Researcher: This site on the STAS sulfate transporter/antisigma-factor antagonist from Planctomycetaceae mixes greasy side chains with polar and charged ones. How does an antibody cover the former without stranding the latter away from water?

The target is: MIQTSYETEVEADTIVVGFREISRFYCDGLGQELQAELEREEFARCKHILVDCEQLHYANSQFVEVLLRLSRLCEEKEGRFALCCLQDFLQQVFQVTRLESRWPVYASRDAALTELNGS

The starting Fv is: VH: EVQLQESGPSLVKPSQTLSLTCSVTGDSITSGNWNWIRKFPGNKLEYMGYISGFGWIYYNPSLKSRISITRDTSKNQYYLQLNSVTTEDTATYYCARDDEDSGLAYWGQGTTLTVSS VL: DVLMTQTPLSLPVSLGDQASISCRSSQSLVNEFVDNKLEWYLQKPGQSPKLLIYKASNRFSGVPDRFSGSGSGTDFTLKISRVEAEDLGVYYCFQSSHVPSTFGAGTKLELK

A model of the two together, with the target as the first chain:
């Protein structure tokens, strides 16, 4: 791929997904592509997914659909889904949609990883 | 069935800190969202803020410099602190629970707190 | 902050009357993330508020069908088809489509 809109890392039992796009999140099928990537054998031991939003200053409703898809992937593995580092815009989106009652949201990546991998 | 009950002092002096407890039975505070609302004399309602089942906290910006919401999951309680109170903070304080798809479906009975010299 | 304007502020009725209460928001309660997160509450004297309607038109569990909500965007209405004595009190609309969430000033439903 010439350019990716996300990066993946493994930290113990957690896959960390960081989105790089700064303006708009459009890609039809991105959730499906990301799900297929995370189902590869190299991620098989990981149960948990952490979405790191530090670089996301804006997102649209399709981003919420990607989160729902990743959350379902975690449920299928009996793992946990969380987010960290929400910026102002996404904080307001989560407040009005009440997504923070559905998924834990941490102030930092380190806080999230400690909680996800320490249990 | 989820039940909420507010407790705390009924009188606080100006410039002090108001502190209230919401005791929850019938469900764990680790699920749902746990809110504080107050009703002023004259029947005006103000939404103050919440703590989520995962501990995420929101404060109404009008109160942000003075408000603190915390919890103790082992006691199944959550708390309101409001610093530097004035007589304008005299109100009935309610704790309430909501879920992502519905409104504030469960309320405590309310506790009236007077700020007076 | 989104201003929620209720009219009327006082609504005298006779039992059996139809009652209608209006709530208008200063901004649309619909956007790409949420759809009409507007609620109606009744507070009877000496009681806590009780949820009647959520998402503008959905009756909460146990609410009689004489209560109905309608509207979208900025204009919302609560109707009571036949007022009963237990319906008297103060009605509030409440929006949670925008941060901070805000209440209307209330409408007192009272006997003539």
């Amino acid at each position: 791929m010439i350019q990716t809109s996300y990066e993946t890392e493994v930290e113990a039992d957690t896959i960390v997904v960081g989105f790089r796009e700064i303006s708009r999140f459009y890609c039809d099928g991105l959730g499906q592509e990301l799900q297929a990537e995370l189902e590869r054998e190299e991620f098989a031991r990981c149960k948990h997914i952490l979405v790191d939003c530090e670089q996301l200053h804006y997102a649209n409703s399709q981003f919420v659909e990607v989160l729902l898809r990743l959350s379902r992937l975690c449920e299928e593995k009996e793992g946990r889904f969380a987010l960290c580092c929400l910026q102002d815009f996404l904080q307001q989106v989560f407040q009005v949609t009440r997504l923070e009652s559905r998924w834990p949201v941490y102030a930092s990546r380190d806080a999230a990883l400690t909680e996800l991998n320490g249990s | 069935e989820v039940q909420l009950q507010e407790s705390g002092p009924s009188l606080v002096k100006p410039s002090q800190t108001l502190s209230l407890t919401c005791s929850v039975t019938g469900d764990s505070i680790t699920s749902g969202n746990w809110n504080w609302i107050r009703k002023f004399p004259g029947n005006k309602l103000e939404y103050m803020g919440y703590i989520s089942g995962f501990g995420w906290i929101y404060y109404n910006p009008s109160l942000k410099s003075r408000i603190s919401i915390t919890r103790d999951t082992s006691k199944n309680q959550y708390y309101l602190q409001l610093n530097s109170v004035t007589t304008e903070d005299t109100a009935t304080y309610y704790c309430a629970r909501d879920d992502e798809d519905s409104g504030l479906a469960y309320w405590g009975q309310g506790t009236t707190l007077t700020v007076s010299s | 902050d989104v201003l929620m304007t209720q009219t009327p502020l006082s609504l005298p009725v006779s039992l059996g009357d139809q009652a209608s209460i209006s709530c208008r928001s200063s901004q649309s309660l619909v956007n790409e993330f949420v759809d009409n997160k507007l609620e109606w509450y009744l507070q009877k004297p000496g009681q806590s508020p009780k949820l009647l309607i959520y998402k503008a038109s959905n009756r909460f569990s146990g609410v009689p069908d004489r209560f109905s909500g309608s509207g979208s965007g900025t204009d919302f209405t609560l109707k009571i088809s036949r007022v009963e004595a237990e319906d008297l009190g103060v009605y509030y609309c409440f929006q949670s489509s925008h941060v901070p969430s805000t209440f209307g000033a209330g409408t007192k439903l009272e006997l003539k």

Modeller: The structures and binding effects here all come from computation, not measurement. Numbering is sequential along each chain. Antibody residues carry HC or LC, for heavy or light chain, and unlabelled residues are the target's.

Researcher: HC Y50 in CDR-H2 lies against R98 and E100, hydrogen bonding to the latter. LC F33 in CDR-L1 contacts N60, S61, V64, F89 and V93. Is the HC Y50S/LC F33H mutant worse at binding than the starting design?

Modeller: Yes, it is predicted to be worse. The serine only grazes Q95 and R98, and the histidine keeps just N60 and V93. New hydrogen bonds nearby apparently cannot offset the lost aromatic packing, though the cost cannot be assigned to either change.

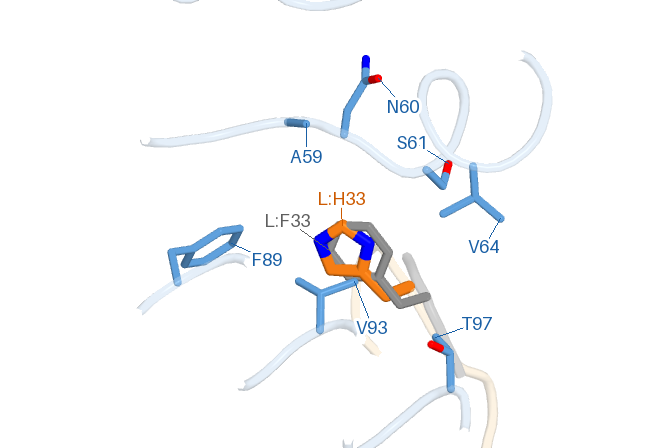
LC F33H beside N60, S61, V64, F89 and V93, with the old side chain gray, the new one orange and target residues blue. Only one of the repeated predictions is pictured each time, with dashes for its possible hydrogen bonds; the text counts only contacts that most of the models share.

Researcher: Does LC F33A alone, at that same patch, leave binding intact?

Modeller: No, it severely impairs predicted binding. The mutant has no reliable placement on the target. A methyl group probably cannot cover the hydrophobic surface of V64, F89 and V93.

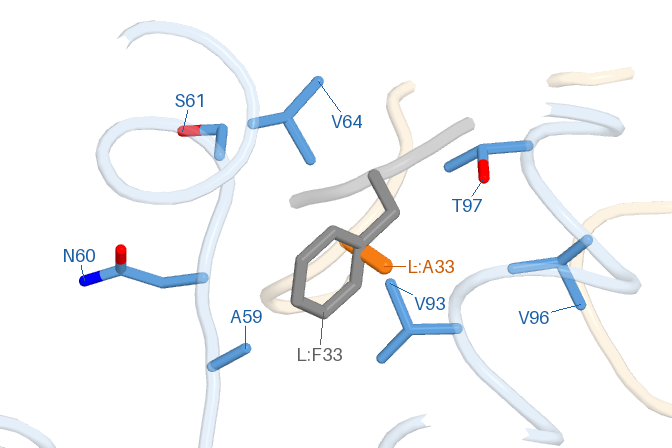
LC F33A with N60, S61, V64 and V93.

Researcher: HC W56 in CDR-H2 rests on Q91, E100 and V105. Explain what HC W56T does.

Modeller: It enhances predicted binding and becomes the running best. Threonine touches only E100, HC S52 gains a hydrogen bond to that residue's backbone, and HC Y50 loses its packing there. Removing the bulky indole may let the loop settle better on a partly polar surface.

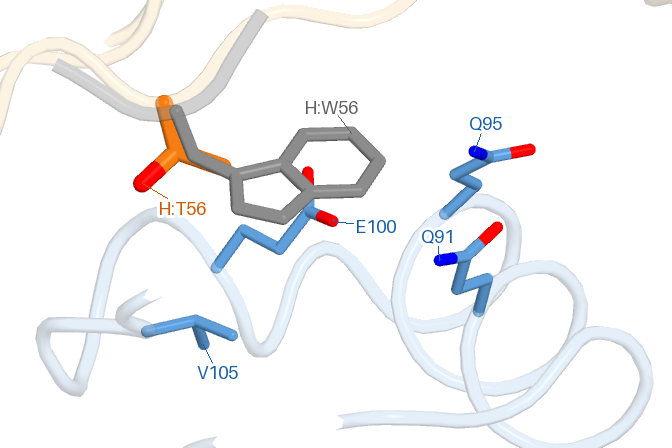
HC W56T with Q91, E100 and V105.

Researcher: With that carried forward, HC Y58 in CDR-H2 leans on Q95. Does HC Y58F weaken or strengthen the grip?

Modeller: Neither, the modelled grip is essentially unchanged, so tyrosine stays. Phenylalanine meets Q95 too, suggesting the hydroxyl adds little.

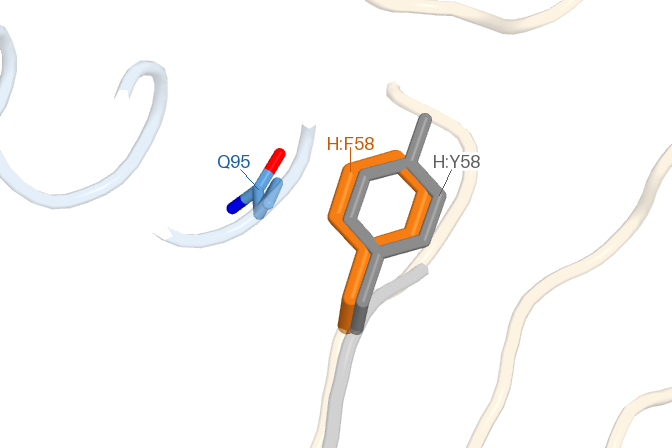
HC Y58F beside Q95.

Researcher: HC F54, also in CDR-H2, spans S101, R102, W103 and P104. Briefly: HC F54E and binding?

Modeller: Impairs it, by prediction. Glutamate retains only P104, and the HC S52 hydrogen bond disappears. It finds no salt bridge with R102, and a carboxylate is probably a poor substitute for a ring against tryptophan and proline.

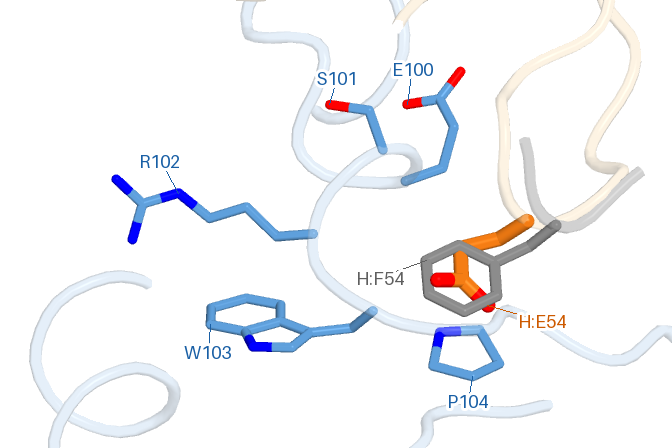
HC F54E with S101, R102, W103 and P104.

Researcher: LC S97 in CDR-L3 just brushes V96. How does LC S97A affect recognition?

Modeller: Predicted recognition looks essentially the same, and serine stays. Alanine is equally peripheral. LC V34 loses contact with T97 and LC K37 is no longer close to the like-charged R98, with no evident net effect.

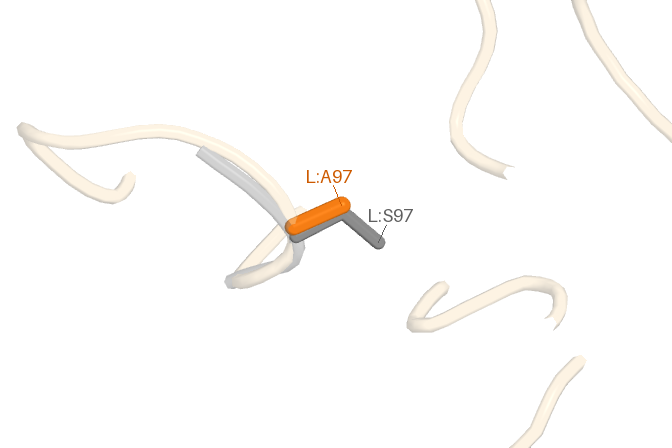
LC S97A, with no target residue near enough to draw.

Researcher: HC S52 hydrogen bonds to the E100 backbone. LC E32 in CDR-L1 sits against N60 and S61 and bonds to the S61 backbone. Is HC S52H/LC E32D worse than the running best?

Modeller: Yes, far worse in the prediction. Both backbone bonds survive, histidine adds contact with E100, and aspartate also bonds to the S61 side chain. However, aspartate loses the glutamate's packing, HC Y50 shifts from R98 toward E100, and HC T56 leaves E100. Crowding or shorter reach could be responsible, but the contacts don't explain so large a drop.

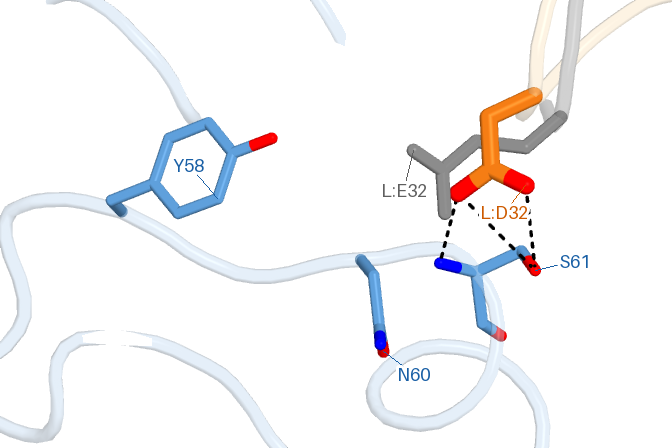
LC E32D with Y58, N60 and S61.

Researcher: HC E100 in CDR-H3 forms a salt bridge with R102, while LC D35 in CDR-L1 has no persistent contact. Does HC E100D/LC D35P leave binding intact?

Modeller: No, it impairs computed binding. The aspartate hydrogen bonds to S101 instead, perhaps too short to reach R102. The proline makes no lasting contact either, but could contribute by constraining its loop.

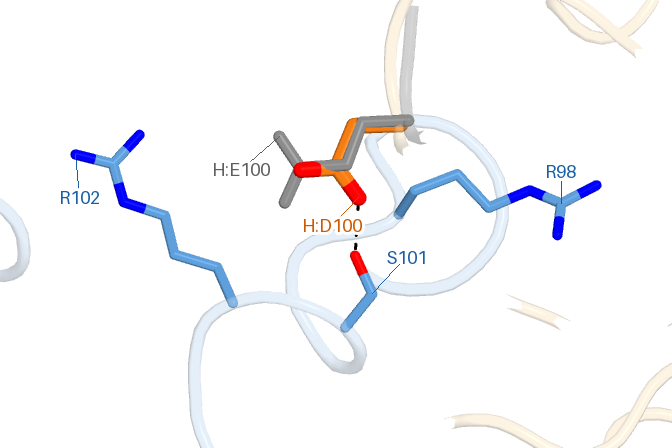
HC E100D with R98, S101 and R102.

Researcher: In the running best, LC V99 in CDR-L3 touches Q92. Explain what LC V99Y does.

Modeller: It impairs predicted binding. Tyrosine lies on Q95 instead, and HC Y50 and HC Y58 gain contacts, but HC S52 loses its backbone bond to E100. The larger ring may nudge CDR-H2 out of position.

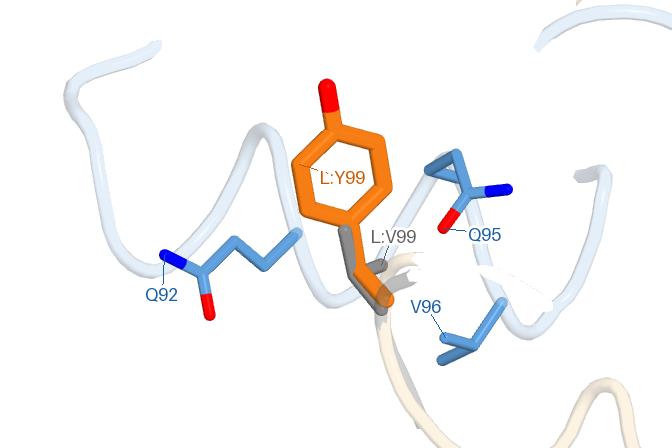
LC V99Y with Q92, Q95 and V96.

Researcher: Back to LC E32, against N60 and S61. Does LC E32K weaken or strengthen the grip?

Modeller: Weakens it, in the model. Lysine makes no stable contact. It cannot accept a hydrogen bond as the carboxylate does, which probably costs it the hold on the S61 backbone.

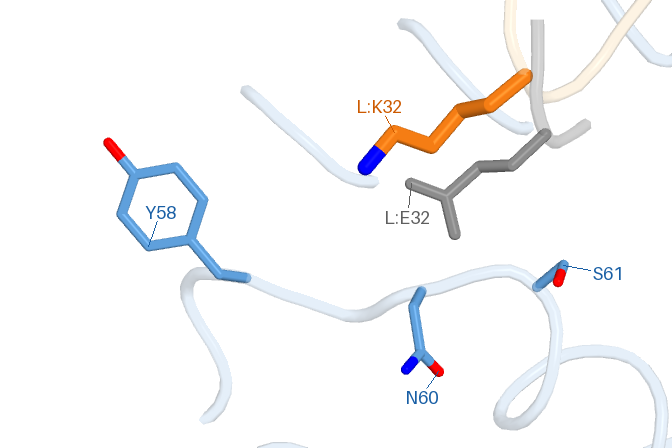
LC E32K with Y58, N60 and S61.

Researcher: Take HC E100, paired with R102, and LC S97, on the fringe of V96. Briefly: HC E100Q/LC S97K and binding?

Modeller: Impairs it heavily, by prediction, and no dependable bound arrangement emerges. Glutamine cannot form a salt bridge, and lysine adds bulk and positive charge facing an arginine-bearing site. Either could matter.

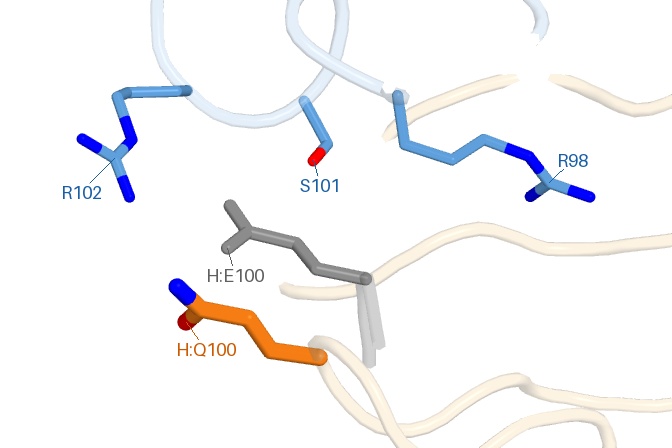
HC E100Q, overlaid on the earlier design's pose, with R98, S101 and R102.

Researcher: HC Y50 contacts R98 and hydrogen bonds to E100, and HC D98 in CDR-H3 forms a salt bridge with R98. How does HC Y50F/D98S affect recognition?

Modeller: It looks essentially the same in the prediction, so the running best stands. Phenylalanine scarcely reaches E100, and serine has no regular partner. Both polar links can apparently go together, perhaps because they barely repay the cost of shedding water.

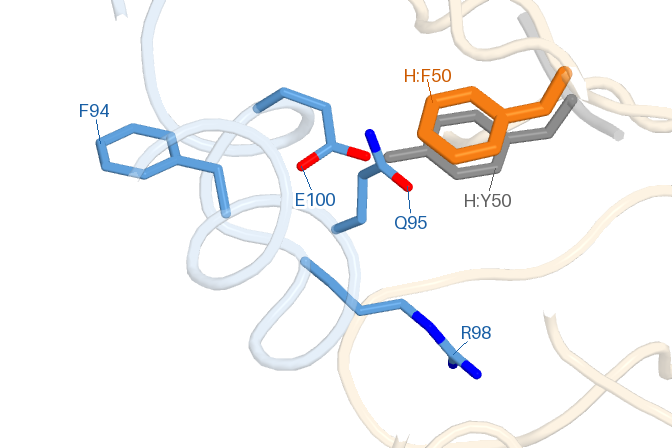
HC Y50F with Q95, R98 and E100.

Researcher: Again LC F33, with its contacts to N60, S61, V64, F89 and V93. Is LC F33L worse than the running best?

Modeller: Yes, it is predicted to be far worse. Leucine reaches only N60 and V93, LC E32 lets go of S61, and HC S52 loses its hydrogen bond. Hydrophobicity alone seems insufficient without the ring's size and flat shape.

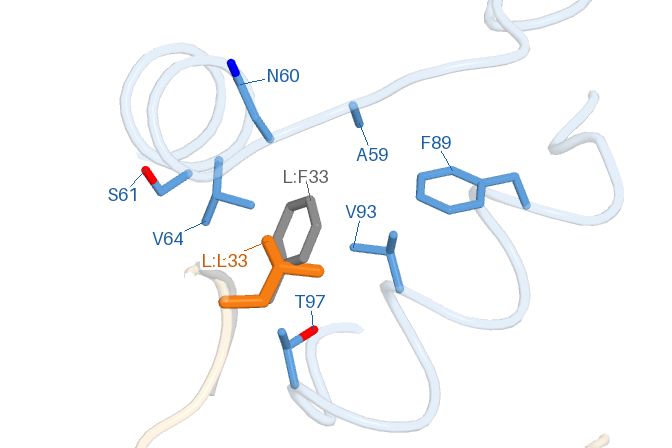
LC F33L with N60, S61, V64, F89 and V93.

Researcher: And does LC F33S, replacing the same ring, leave binding intact?

Modeller: No, predicted binding falls sharply. Serine merely skims V93, V96 and T97, and LC E32 loses N60 and S61. The phenylalanine probably both covers the patch and positions its neighbour.

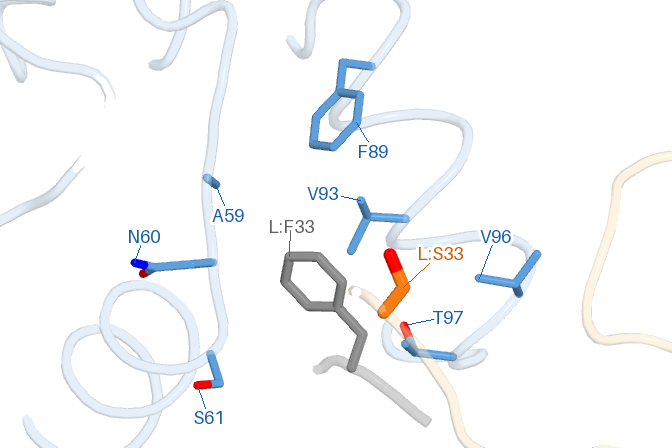
LC F33S with N60, S61, V93, V96 and T97.

Researcher: HC N33 in CDR-H1 makes only glancing contact with R98 and S101. Explain what HC N33R does.

Modeller: It enhances predicted binding and becomes the running best. Arginine hydrogen bonds to the Q95 backbone, forms a salt bridge with E100 and lies along R98, while HC Y50 shifts from R98 to E100. Its reach to these partners seems to outweigh repulsion from R98.

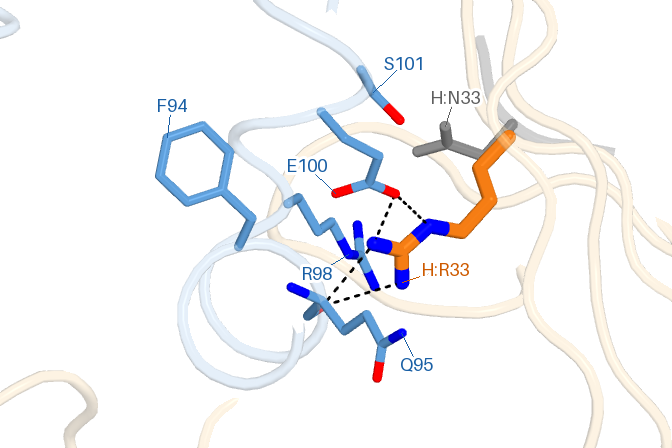
HC N33R with Q95, R98 and E100.

Researcher: In that design, HC S52 only lightly meets E100 and S101, as HC G103 in CDR-H3 does R98. Does HC S52T/G103N weaken or strengthen the grip?

Modeller: Strengthens it, in the model, so both are kept. Threonine nestles against E100, while asparagine remains marginal to R98. The backbones of HC D99 and HC S102 now hydrogen bond to R98, and LC E32 adds a bond to S61, although HC R33 loses its salt bridge and HC Y50 its packing on E100. The added methyl may improve the fit, or replacing glycine may steady CDR-H3; their effects are not separated.

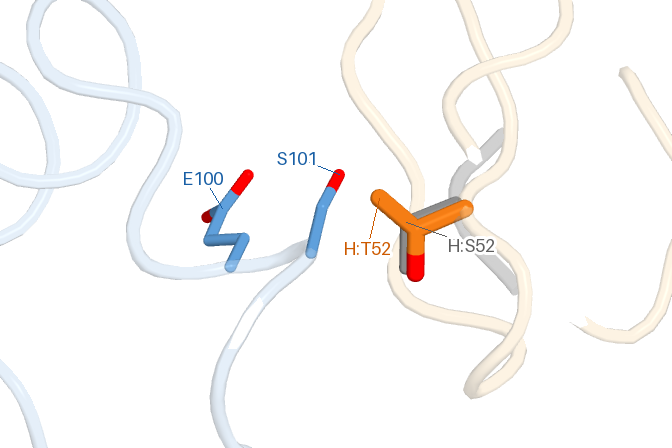
HC S52T with E100 and S101.

Researcher: Which design is best overall?

Modeller: That one, HC N33R/S52T/W56T/G103N with the light chain unchanged. It is predicted to bind far better than the start, with a confidently modelled interface.

Its sequence is: VH: EVQLQESGPSLVKPSQTLSLTCSVTGDSITSGRWNWIRKFPGNKLEYMGYITGFGTIYYNPSLKSRISITRDTSKNQYYLQLNSVTTEDTATYYCARDDEDSNLAYWGQGTTLTVSS VL: DVLMTQTPLSLPVSLGDQASISCRSSQSLVNEFVDNKLEWYLQKPGQSPKLLIYKASNRFSGVPDRFSGSGSGTDFTLKISRVEAEDLGVYYCFQSSHVPSTFGAGTKLELK

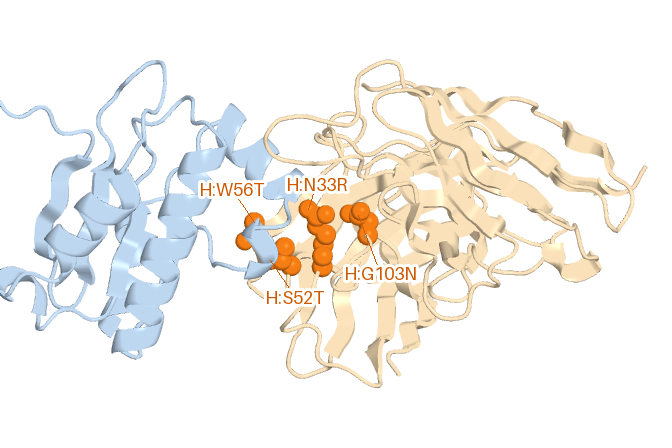
The final complex, target pale blue and binder pale orange, with side chains that differ from the start as orange spheres.

Researcher: So what does this target want from a binder?

Modeller: The predictions favor phenylalanine at LC 33 over V64, F89 and V93, with glutamate at LC 32 holding S61. They favor another ring at HC 54 across S101 to P104, a compact threonine at HC 56 beside E100, and arginine at HC 33 reaching the Q95 backbone. HC T52 and HC N103 are supported as a pair, in a design where the CDR-H3 backbone engages R98. HC E100 seems worth keeping, though it only changes alongside other residues and its R102 salt bridge is absent from the final model.

The HC Y58 hydroxyl and LC S97 hydroxyl look dispensable, as do the polar links of HC Y50 and HC D98 when removed together. The predictions argue against smaller residues at LC 33, even leucine, and against lysine at LC 32, glutamate at HC 54 and a bulky ring at LC 99.